Student: The target is the FG-GAP repeat protein from Candidatus Venteria ishoeyi.

Target sequence: MDGASQLGYDYFPALADLNWQINAVDDFNADGKPDLVWRNYASGDNAVWYMDNVTQLSYDYFPALGDVNWQITGTGDFNTDDKPDLLWRNGATGDNVVWYMDDTNRLGYEYFPVLPGENWRLVGR

Starting minibinder: QKKRSYKEPADFLLEVARFMQRAVALELYAEKYGEKEKEYIERRFRELREELKKNPDMYEVAKEIFKEEDPFLYEELFLQ

Folding the sequences together gives this model.
Amino acid sequence: MDGASQLGYDYFPALADLNWQINAVDDFNADGKPDLVWRNYASGDNAVWYMDNVTQLSYDYFPALGDVNWQITGTGDFNTDDKPDLLWRNGATGDNVVWYMDDTNRLGYEYFPVLPGENWRLVGR
Amino acid sequence: QKKRSYKEPADFLLEVARFMQRAVALELYAEKYGEKEKEYIERRFRELREELKKNPDMYEVAKEIFKEEDPFLYEELFLQ
């Protein structure tokens, strides 16, 4: 029973626990196929499901973020290394963070500035 | 990379996964409240079956997955 989650085809345990939500899709392992990014909003755990179309090939966890007010809001290549990175927003504070990723390895992170009212000096004429 | 529509493989994967989450959520609700909420639950399963009819590619994939992974939903969504 407990070994099934490591064999890479156990789709239903994550679906049965509704705290896990799909928050992003991107090609995390660079196989040219989209993968699913999941976050558990009870525990703060994060996982990627490596997919071949709709077949789960395997999965892995990546670093947790225990404050569940942080939500994964998107992906993109923000440090120009051609690998998907993660965008986060804190629903309680309005803060934004990027996690620079190499597959499931977090290489670093960076906060973005809080925008309204703090950005008035960027207004030209 | 940014088109007016989603990229087809990623969009399909996401659509299937979200359908399966909604189906499992309804199954869990039916396990807990089935006798008390029979009419509501039957209506919600009918709605899921109608969604599947409108999307034949998702129908075939969800059928294969649930046949392997969730016999209750397989019977409820595909054998009714």

Every structure and outcome here reflects how a predictive model sees the interface, and none is a laboratory measurement.

What happens in the first round, with L14I and R18P in the binder's first helix?

Tutor: The pair comes out behind in the prediction. Binder L14 only grazes target I22, while R18 hydrogen-bonds to that residue's backbone; after the edits, the binder cannot be placed reliably. Proline cannot donate that bond and tends to break helices, making it the likelier culprit. The starting design remains the running best.

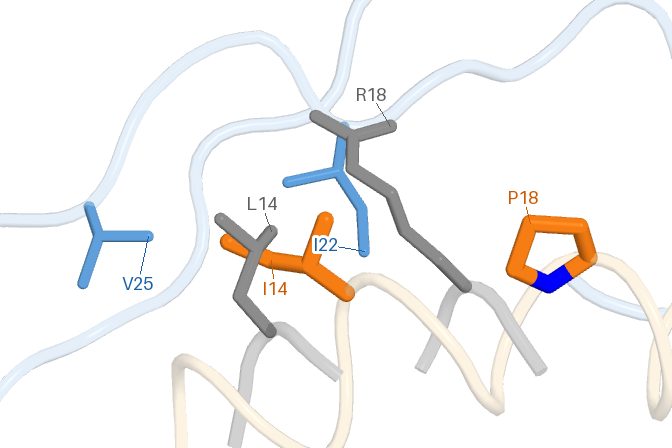
L14I and R18P beside target I22 and V25, with old side chains gray, new ones orange and target residues blue. Throughout, dashed lines are the polar contacts of just the one model drawn; the text follows the consensus of the predictions, so the two can differ.

Student: How about A17M, Q21E and V61I?

Tutor: They come out about level in the prediction and are not kept. Methionine reaches target I22, L36, W38 and W49, where alanine only skims the first two. However, E21 loses glutamine's hydrogen bond to the target W20 backbone, and binder A25 leaves target L18. Position 61 stays against target V54. Gains and losses may be cancelling.

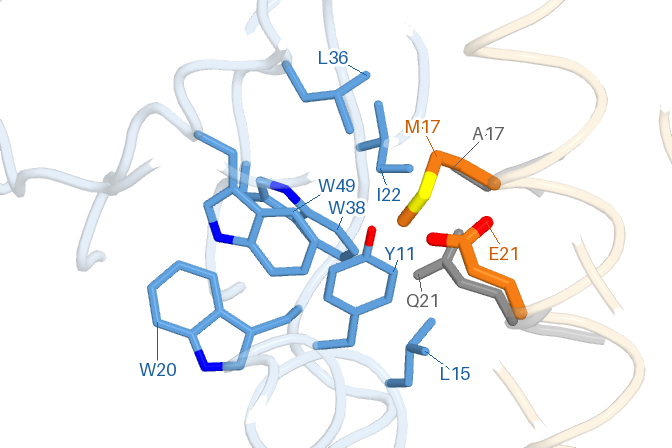
Q21E and A17M among target Y11, L15, W20, I22, L36, W38 and W49.

Student: And A10I with E69M, one in each helix?

Tutor: That is a predicted loss. Binder A10 sits against target V25 and P34, and E69 against target F12, but the variant has no dependable placement. A branched isoleucine may crowd a spot that suits alanine, though either edit could be responsible.

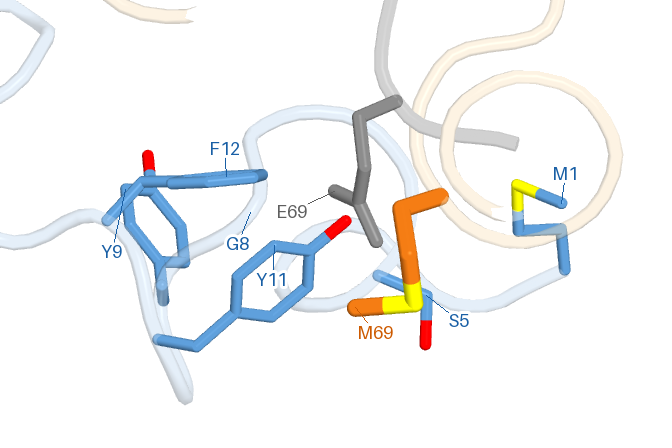
E69M near target Y9, Y11 and F12.

Student: What do Y6F and R44E do in the first helix?

Tutor: They bring a large predicted gain, and both enter the running best. Binder Y6 has no lasting contact, whereas F6 nestles against target loop residues D26, D27, G32, K33 and P34. Removing the hydroxyl may let the ring settle there. Position 44 stays off the target, although an indirect contribution is possible. The gain comes despite binder M20 losing target Y11 and L15, and binder V24 loosening from L15.

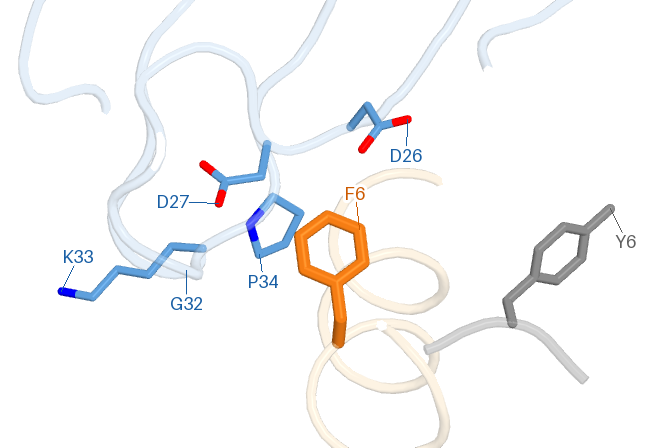
Y6F with target D26, D27, G32, K33 and P34, the old binder overlaid on the new pose.

Student: Next come L13Q and M20V.

Tutor: This variant is predicted to bind far more weakly, and its position is uncertain. In the running best, L13 fills a hydrophobic patch of target P34, L36, M51 and V54, and M20 touches target F12. Burying a polar amide in that patch is probably costly, and the shorter valine may add to the loss.

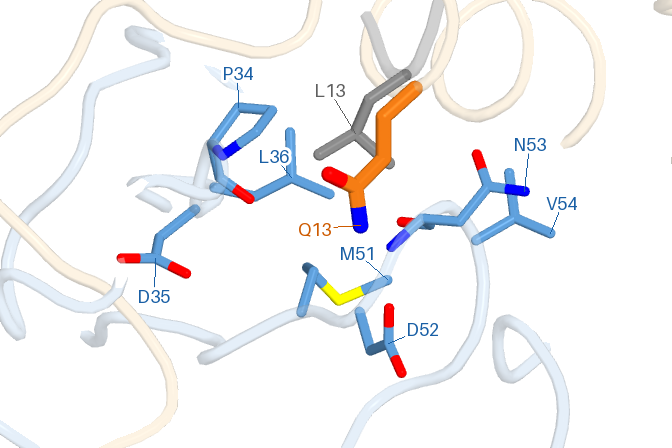
L13Q overlaid on the earlier pose, near target P34, L36, M51 and V54.

Student: What about the neighbouring edits V24L and A25E?

Tutor: They are computed to be strongly unfavorable. Binder V24 brushes target A14 and L15, but L24 meets target Y9 as the binder shifts. E25, like alanine, lies against target L18. Extra bulk and a charge beside leucine could both encourage the shift.

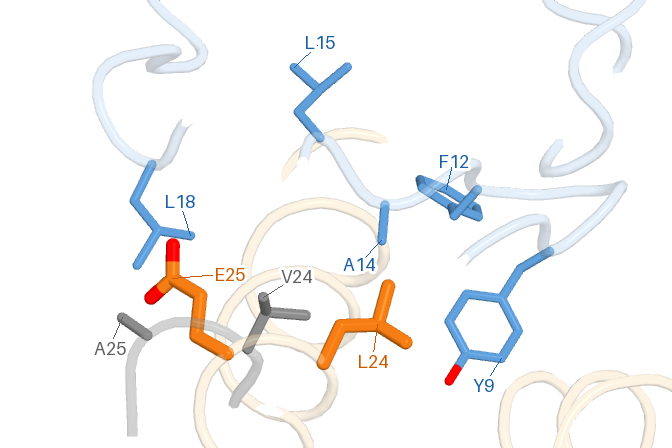
V24L and A25E with target Y9, F12, A14, L15 and L18.

Student: How does the binder fare with F12L, L13S and E68L?

Tutor: It falls far behind in the prediction, with no trustworthy arrangement. Beforehand, binder F12 rests on target V54, L13 occupies the hydrophobic patch, and E68 has no steady partner. Small, polar serine would leave the patch poorly filled, though its effect is not isolated.

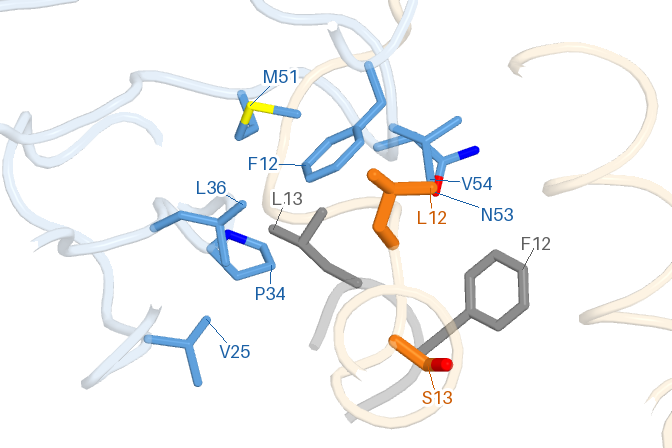
L13S and F12L overlaid on the earlier pose, near target P34, L36, M51 and V54.

Student: And with K2H, A10L and A17M?

Tutor: A large predicted loss follows, again without a reliable placement. In the running best, K2 is free, A10 meets target V25 and P34, and A17 meets target F12, I22 and L36. Since A17M appears in a level round and A10I in a losing one, crowding at position 10 is a reasonable suspicion.

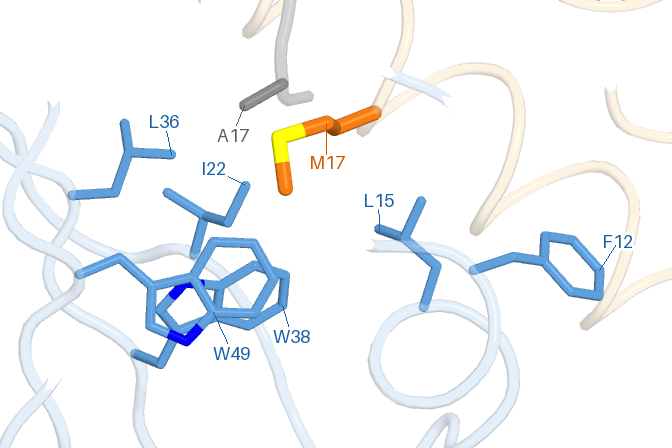
A17M amid target F12, L15, I22, L36, W38 and W49.

Student: What comes of F6L, L28N and E69D?

Tutor: Together they are predicted to destabilize the complex. Leucine fails to hold the target loop that binder F6 occupies. N28 only grazes target L18, where leucine covers both A16 and L18, and position 69 trades target Y9 for F12. Binder A10 also loses target V25. New contacts from binder L14 and M20 apparently do not compensate.

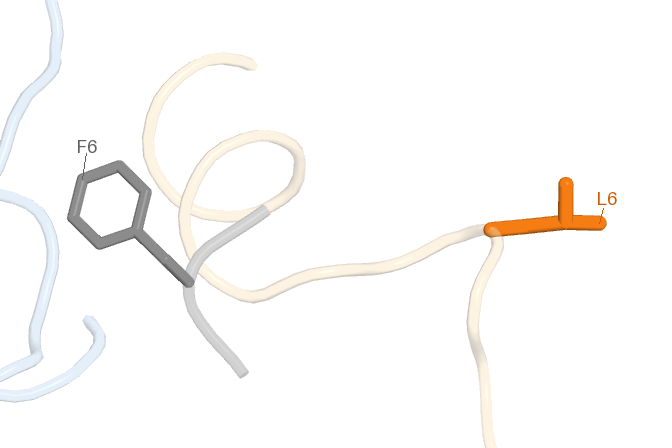
F6L, with the old binder overlaid on the new pose.

Student: What about F6M with E64R?

Tutor: The variant is predicted to bind more weakly. Position 64, previously unengaged on the second helix, gains a salt bridge to target D10, but M6 loses the loop contacts. A flexible chain seems a poor substitute for the flat ring, even with a new charge pair elsewhere.

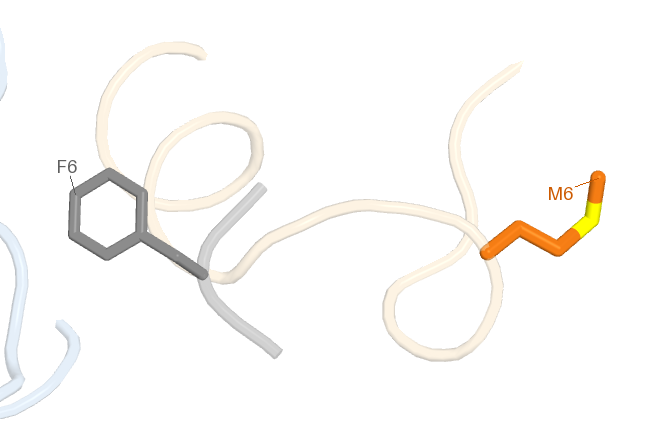
F6M, with the old binder superimposed on the new pose.

Student: How do K2R and L13E turn out?

Tutor: They are computed to be highly unfavorable, and the binder's placement becomes unclear. Binder K2 has no regular contact to lose, whereas L13E would put a charge among target P34, L36, M51 and V54. The cost of stripping water from that charge is a plausible cause.

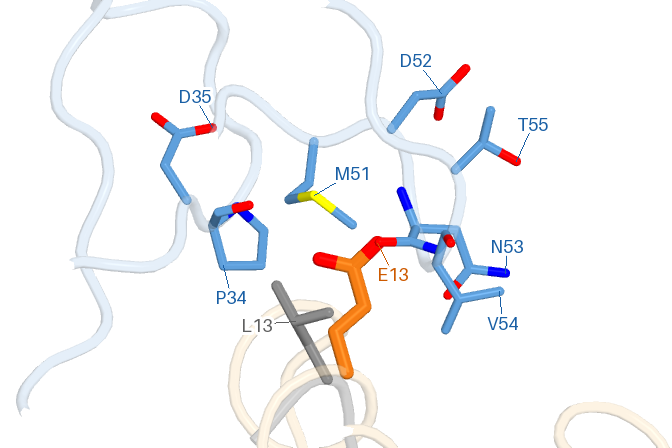
L13E overlaid on the earlier pose, near target P34, D35, M51 and V54.

Student: Suppose F6M is paired with M20L.

Tutor: That comes out far behind in the prediction. M6 again lets go of the target loop. Position 20 moves from target F12 to Y11, and binder Q21 and V24 pick up target L15. These contacts do not explain why the loss exceeds that of the other F6M round.

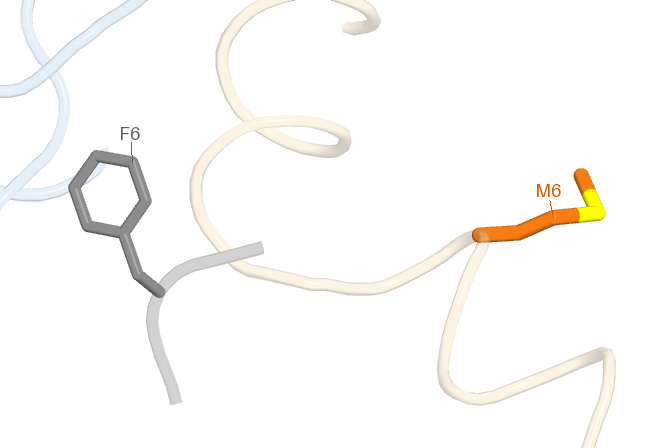
F6M, shown with the old binder laid over the new pose.

Student: And F6V, L13F and M20W together?

Tutor: They are predicted to destabilize the complex greatly, leaving no credible pose. The old side chains meet the target's loop, hydrophobic patch and F12, respectively. Valine may be too short and the two new rings too bulky, but their effects cannot be separated.

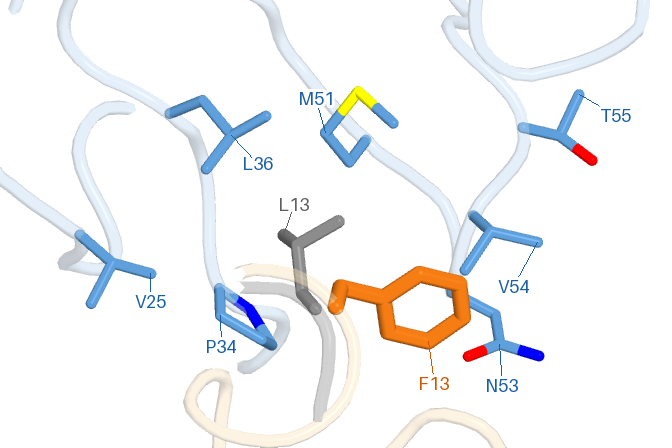
L13F overlaid on the earlier pose, near target V25, P34, L36, M51 and V54.

Student: What is the outcome for F6H and L28V?

Tutor: It is a large predicted loss. H6 does not retain the loop, and V28 merely brushes target M1 and A16, giving up leucine's hold on A16 and L18. The binder shifts, gaining some contacts elsewhere while its P9 leaves target P34. Histidine and tyrosine together suggest that the loop prefers a ring without polar groups.

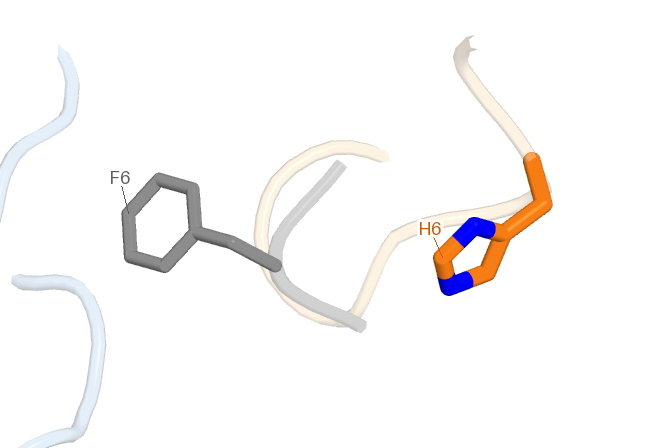
F6H, with the old binder overlaid on the new pose.

Student: How about A17Y and M20L, about a helical turn apart?

Tutor: This design is predicted to bind more tightly and becomes the running best. Where alanine touches target F12, I22 and L36, Y17 spans Y11, L36, W49, M51 and V54, and hydrogen-bonds to the V54 backbone. Tyrosine seems well suited, offering a ring for hydrophobic neighbours and a hydroxyl for the backbone. Position 20 moves from target F12 to L15, so it may share the credit. Binder L14 and V24 also gain target V25 and L15, respectively, and R18 bonds to the target I22 backbone.

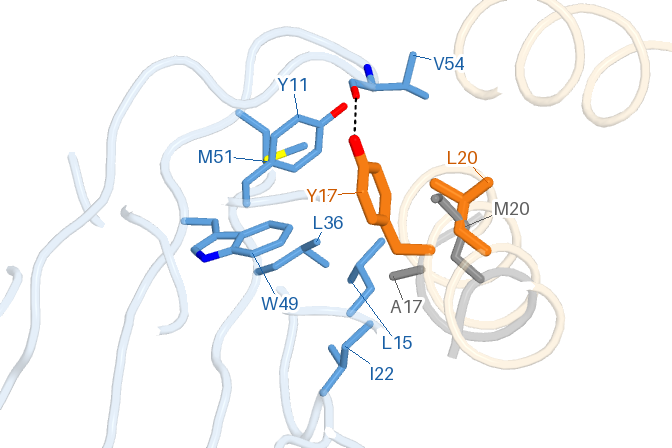
A17Y and M20L with target Y11, L15, L36, W49, M51 and V54.

Student: From there, what do L13I and L14R do?

Tutor: They come out behind in the prediction. I13 keeps target P34 and L36 but exchanges M51 and V54 for N53, suggesting that even leucine's isomer fits differently. R14 keeps target V25 and loses I22. Binder P9 leaves target P34, while Q21 gains a bond to the target A14 backbone.

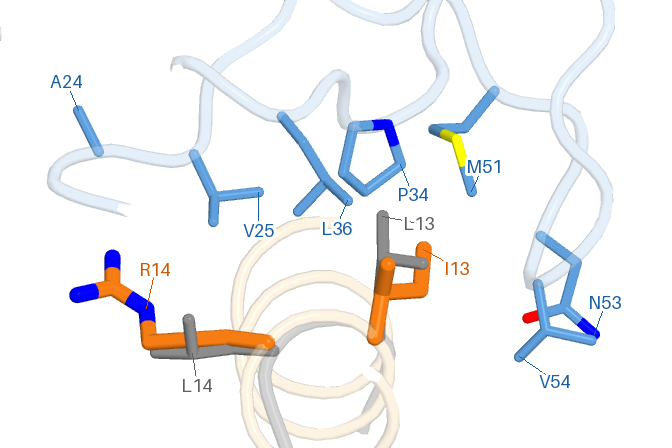
L13I and L14R near target V25, P34, L36, M51, N53 and V54.

Student: And Q21M, V61M and E69L?

Tutor: Much weaker binding is predicted, with no reliable pose. Binder Q21 lies against target L15 and L18 and bonds to the W20 backbone, while V61 and E69 meet target V54 and F12. Methionine cannot replace glutamine's hydrogen bond, which may matter, but the second-helix edits could also contribute.

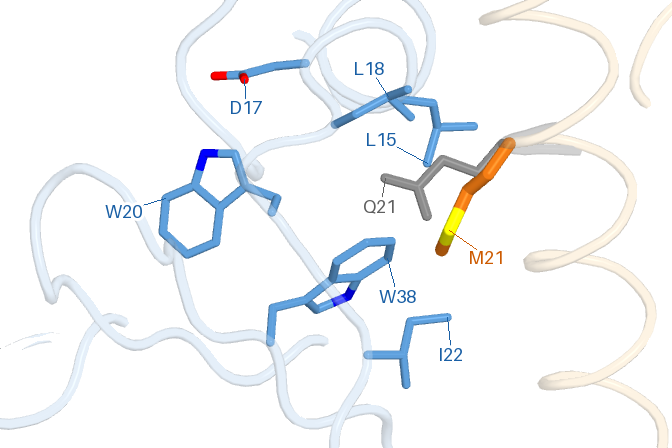
Q21M overlaid on the earlier pose, near target L15, D17, L18 and W20.

Student: What happens with P9W and L14R?

Tutor: The pair is computed to be unfavorable. W9 keeps proline's contact with target P34 and adds N53. R14 again retains target V25 without I22, and binder Q21 again bonds to the target A14 backbone. The contacts offer no clear reason for the loss.

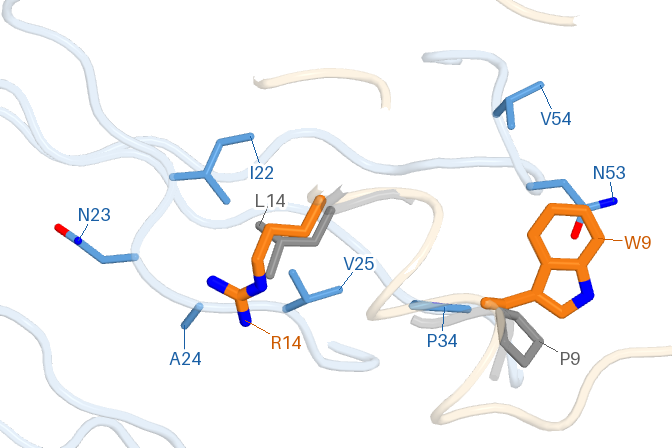
L14R and P9W beside target I22, V25, P34 and N53.

Student: And with K2R, L14R and L28Y?

Tutor: That is a predicted gain, and all three edits join the running best. Y28 rests on target A16, which L28 by now only skims, and binder A25 also reaches A16. Meanwhile, position 2 loses a salt bridge to target D26, R14 keeps only target V25, and binder R18 loses its bond to target I22. Better packing on the target helix may outweigh those losses, but no edit is isolated, and L14R also appears in two losing rounds.

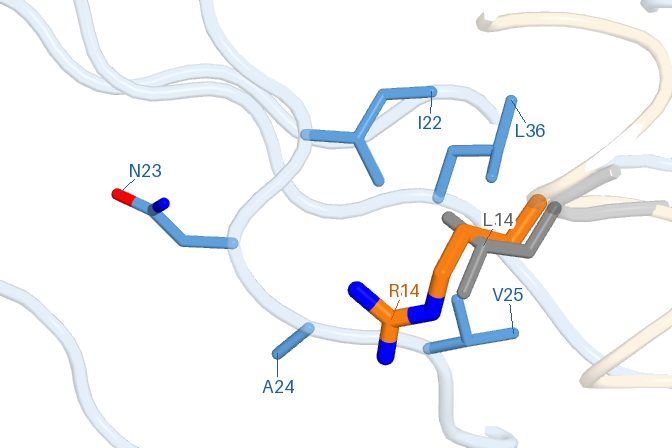
L14R with target I22, N23, A24, V25 and L36.

Student: Which design is best overall?

Tutor: That one, which comes out far ahead of the start in the prediction and has a confidently modelled interface. It carries K2R, Y6F, L14R, A17Y, M20L, L28Y and R44E.

Final sequence: QRKRSFKEPADFLREVYRFLQRAVALEYYAEKYGEKEKEYIEREFRELREELKKNPDMYEVAKEIFKEEDPFLYEELFLQ

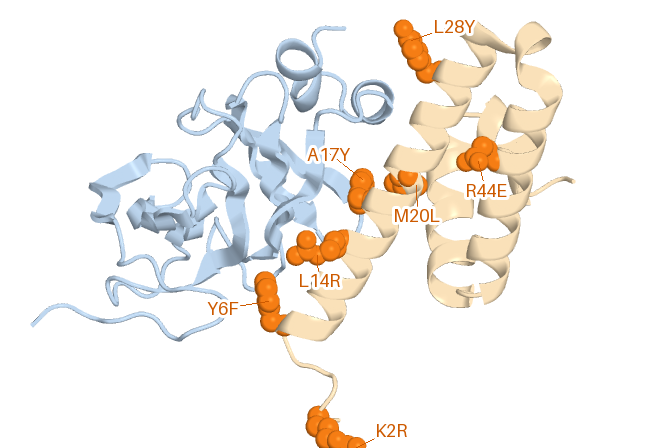
The final complex, with the target pale blue, the binder pale orange and side chains that differ from the start as orange spheres.

Student: So what does this target want from a binder?

Tutor: The predictions favor a mostly hydrophobic helical face, although grouped edits make each preference an inference. On the binder, that means phenylalanine at 6 for the target loop from D26 to P34, a small alanine at 10 beside target V25, and leucine at 13 for target P34, L36, M51 and V54. Tyrosine at 17 and glutamine at 21 combine packing with hydrogen bonds to the target backbone, the former at V54 and the latter at D17 and W20. Binder V24, A25 and Y28 cover the target helix around A16, while the second helix rests on target F12 and V54.

The predictions argue against polar or differently shaped residues at binder position 13, polar rings or non-aromatic side chains at 6, extra bulk at 10, and proline at 18. They favor preserving these fits over collecting contacts elsewhere, since a variant can gain a salt bridge or hydrogen bond and still come out behind.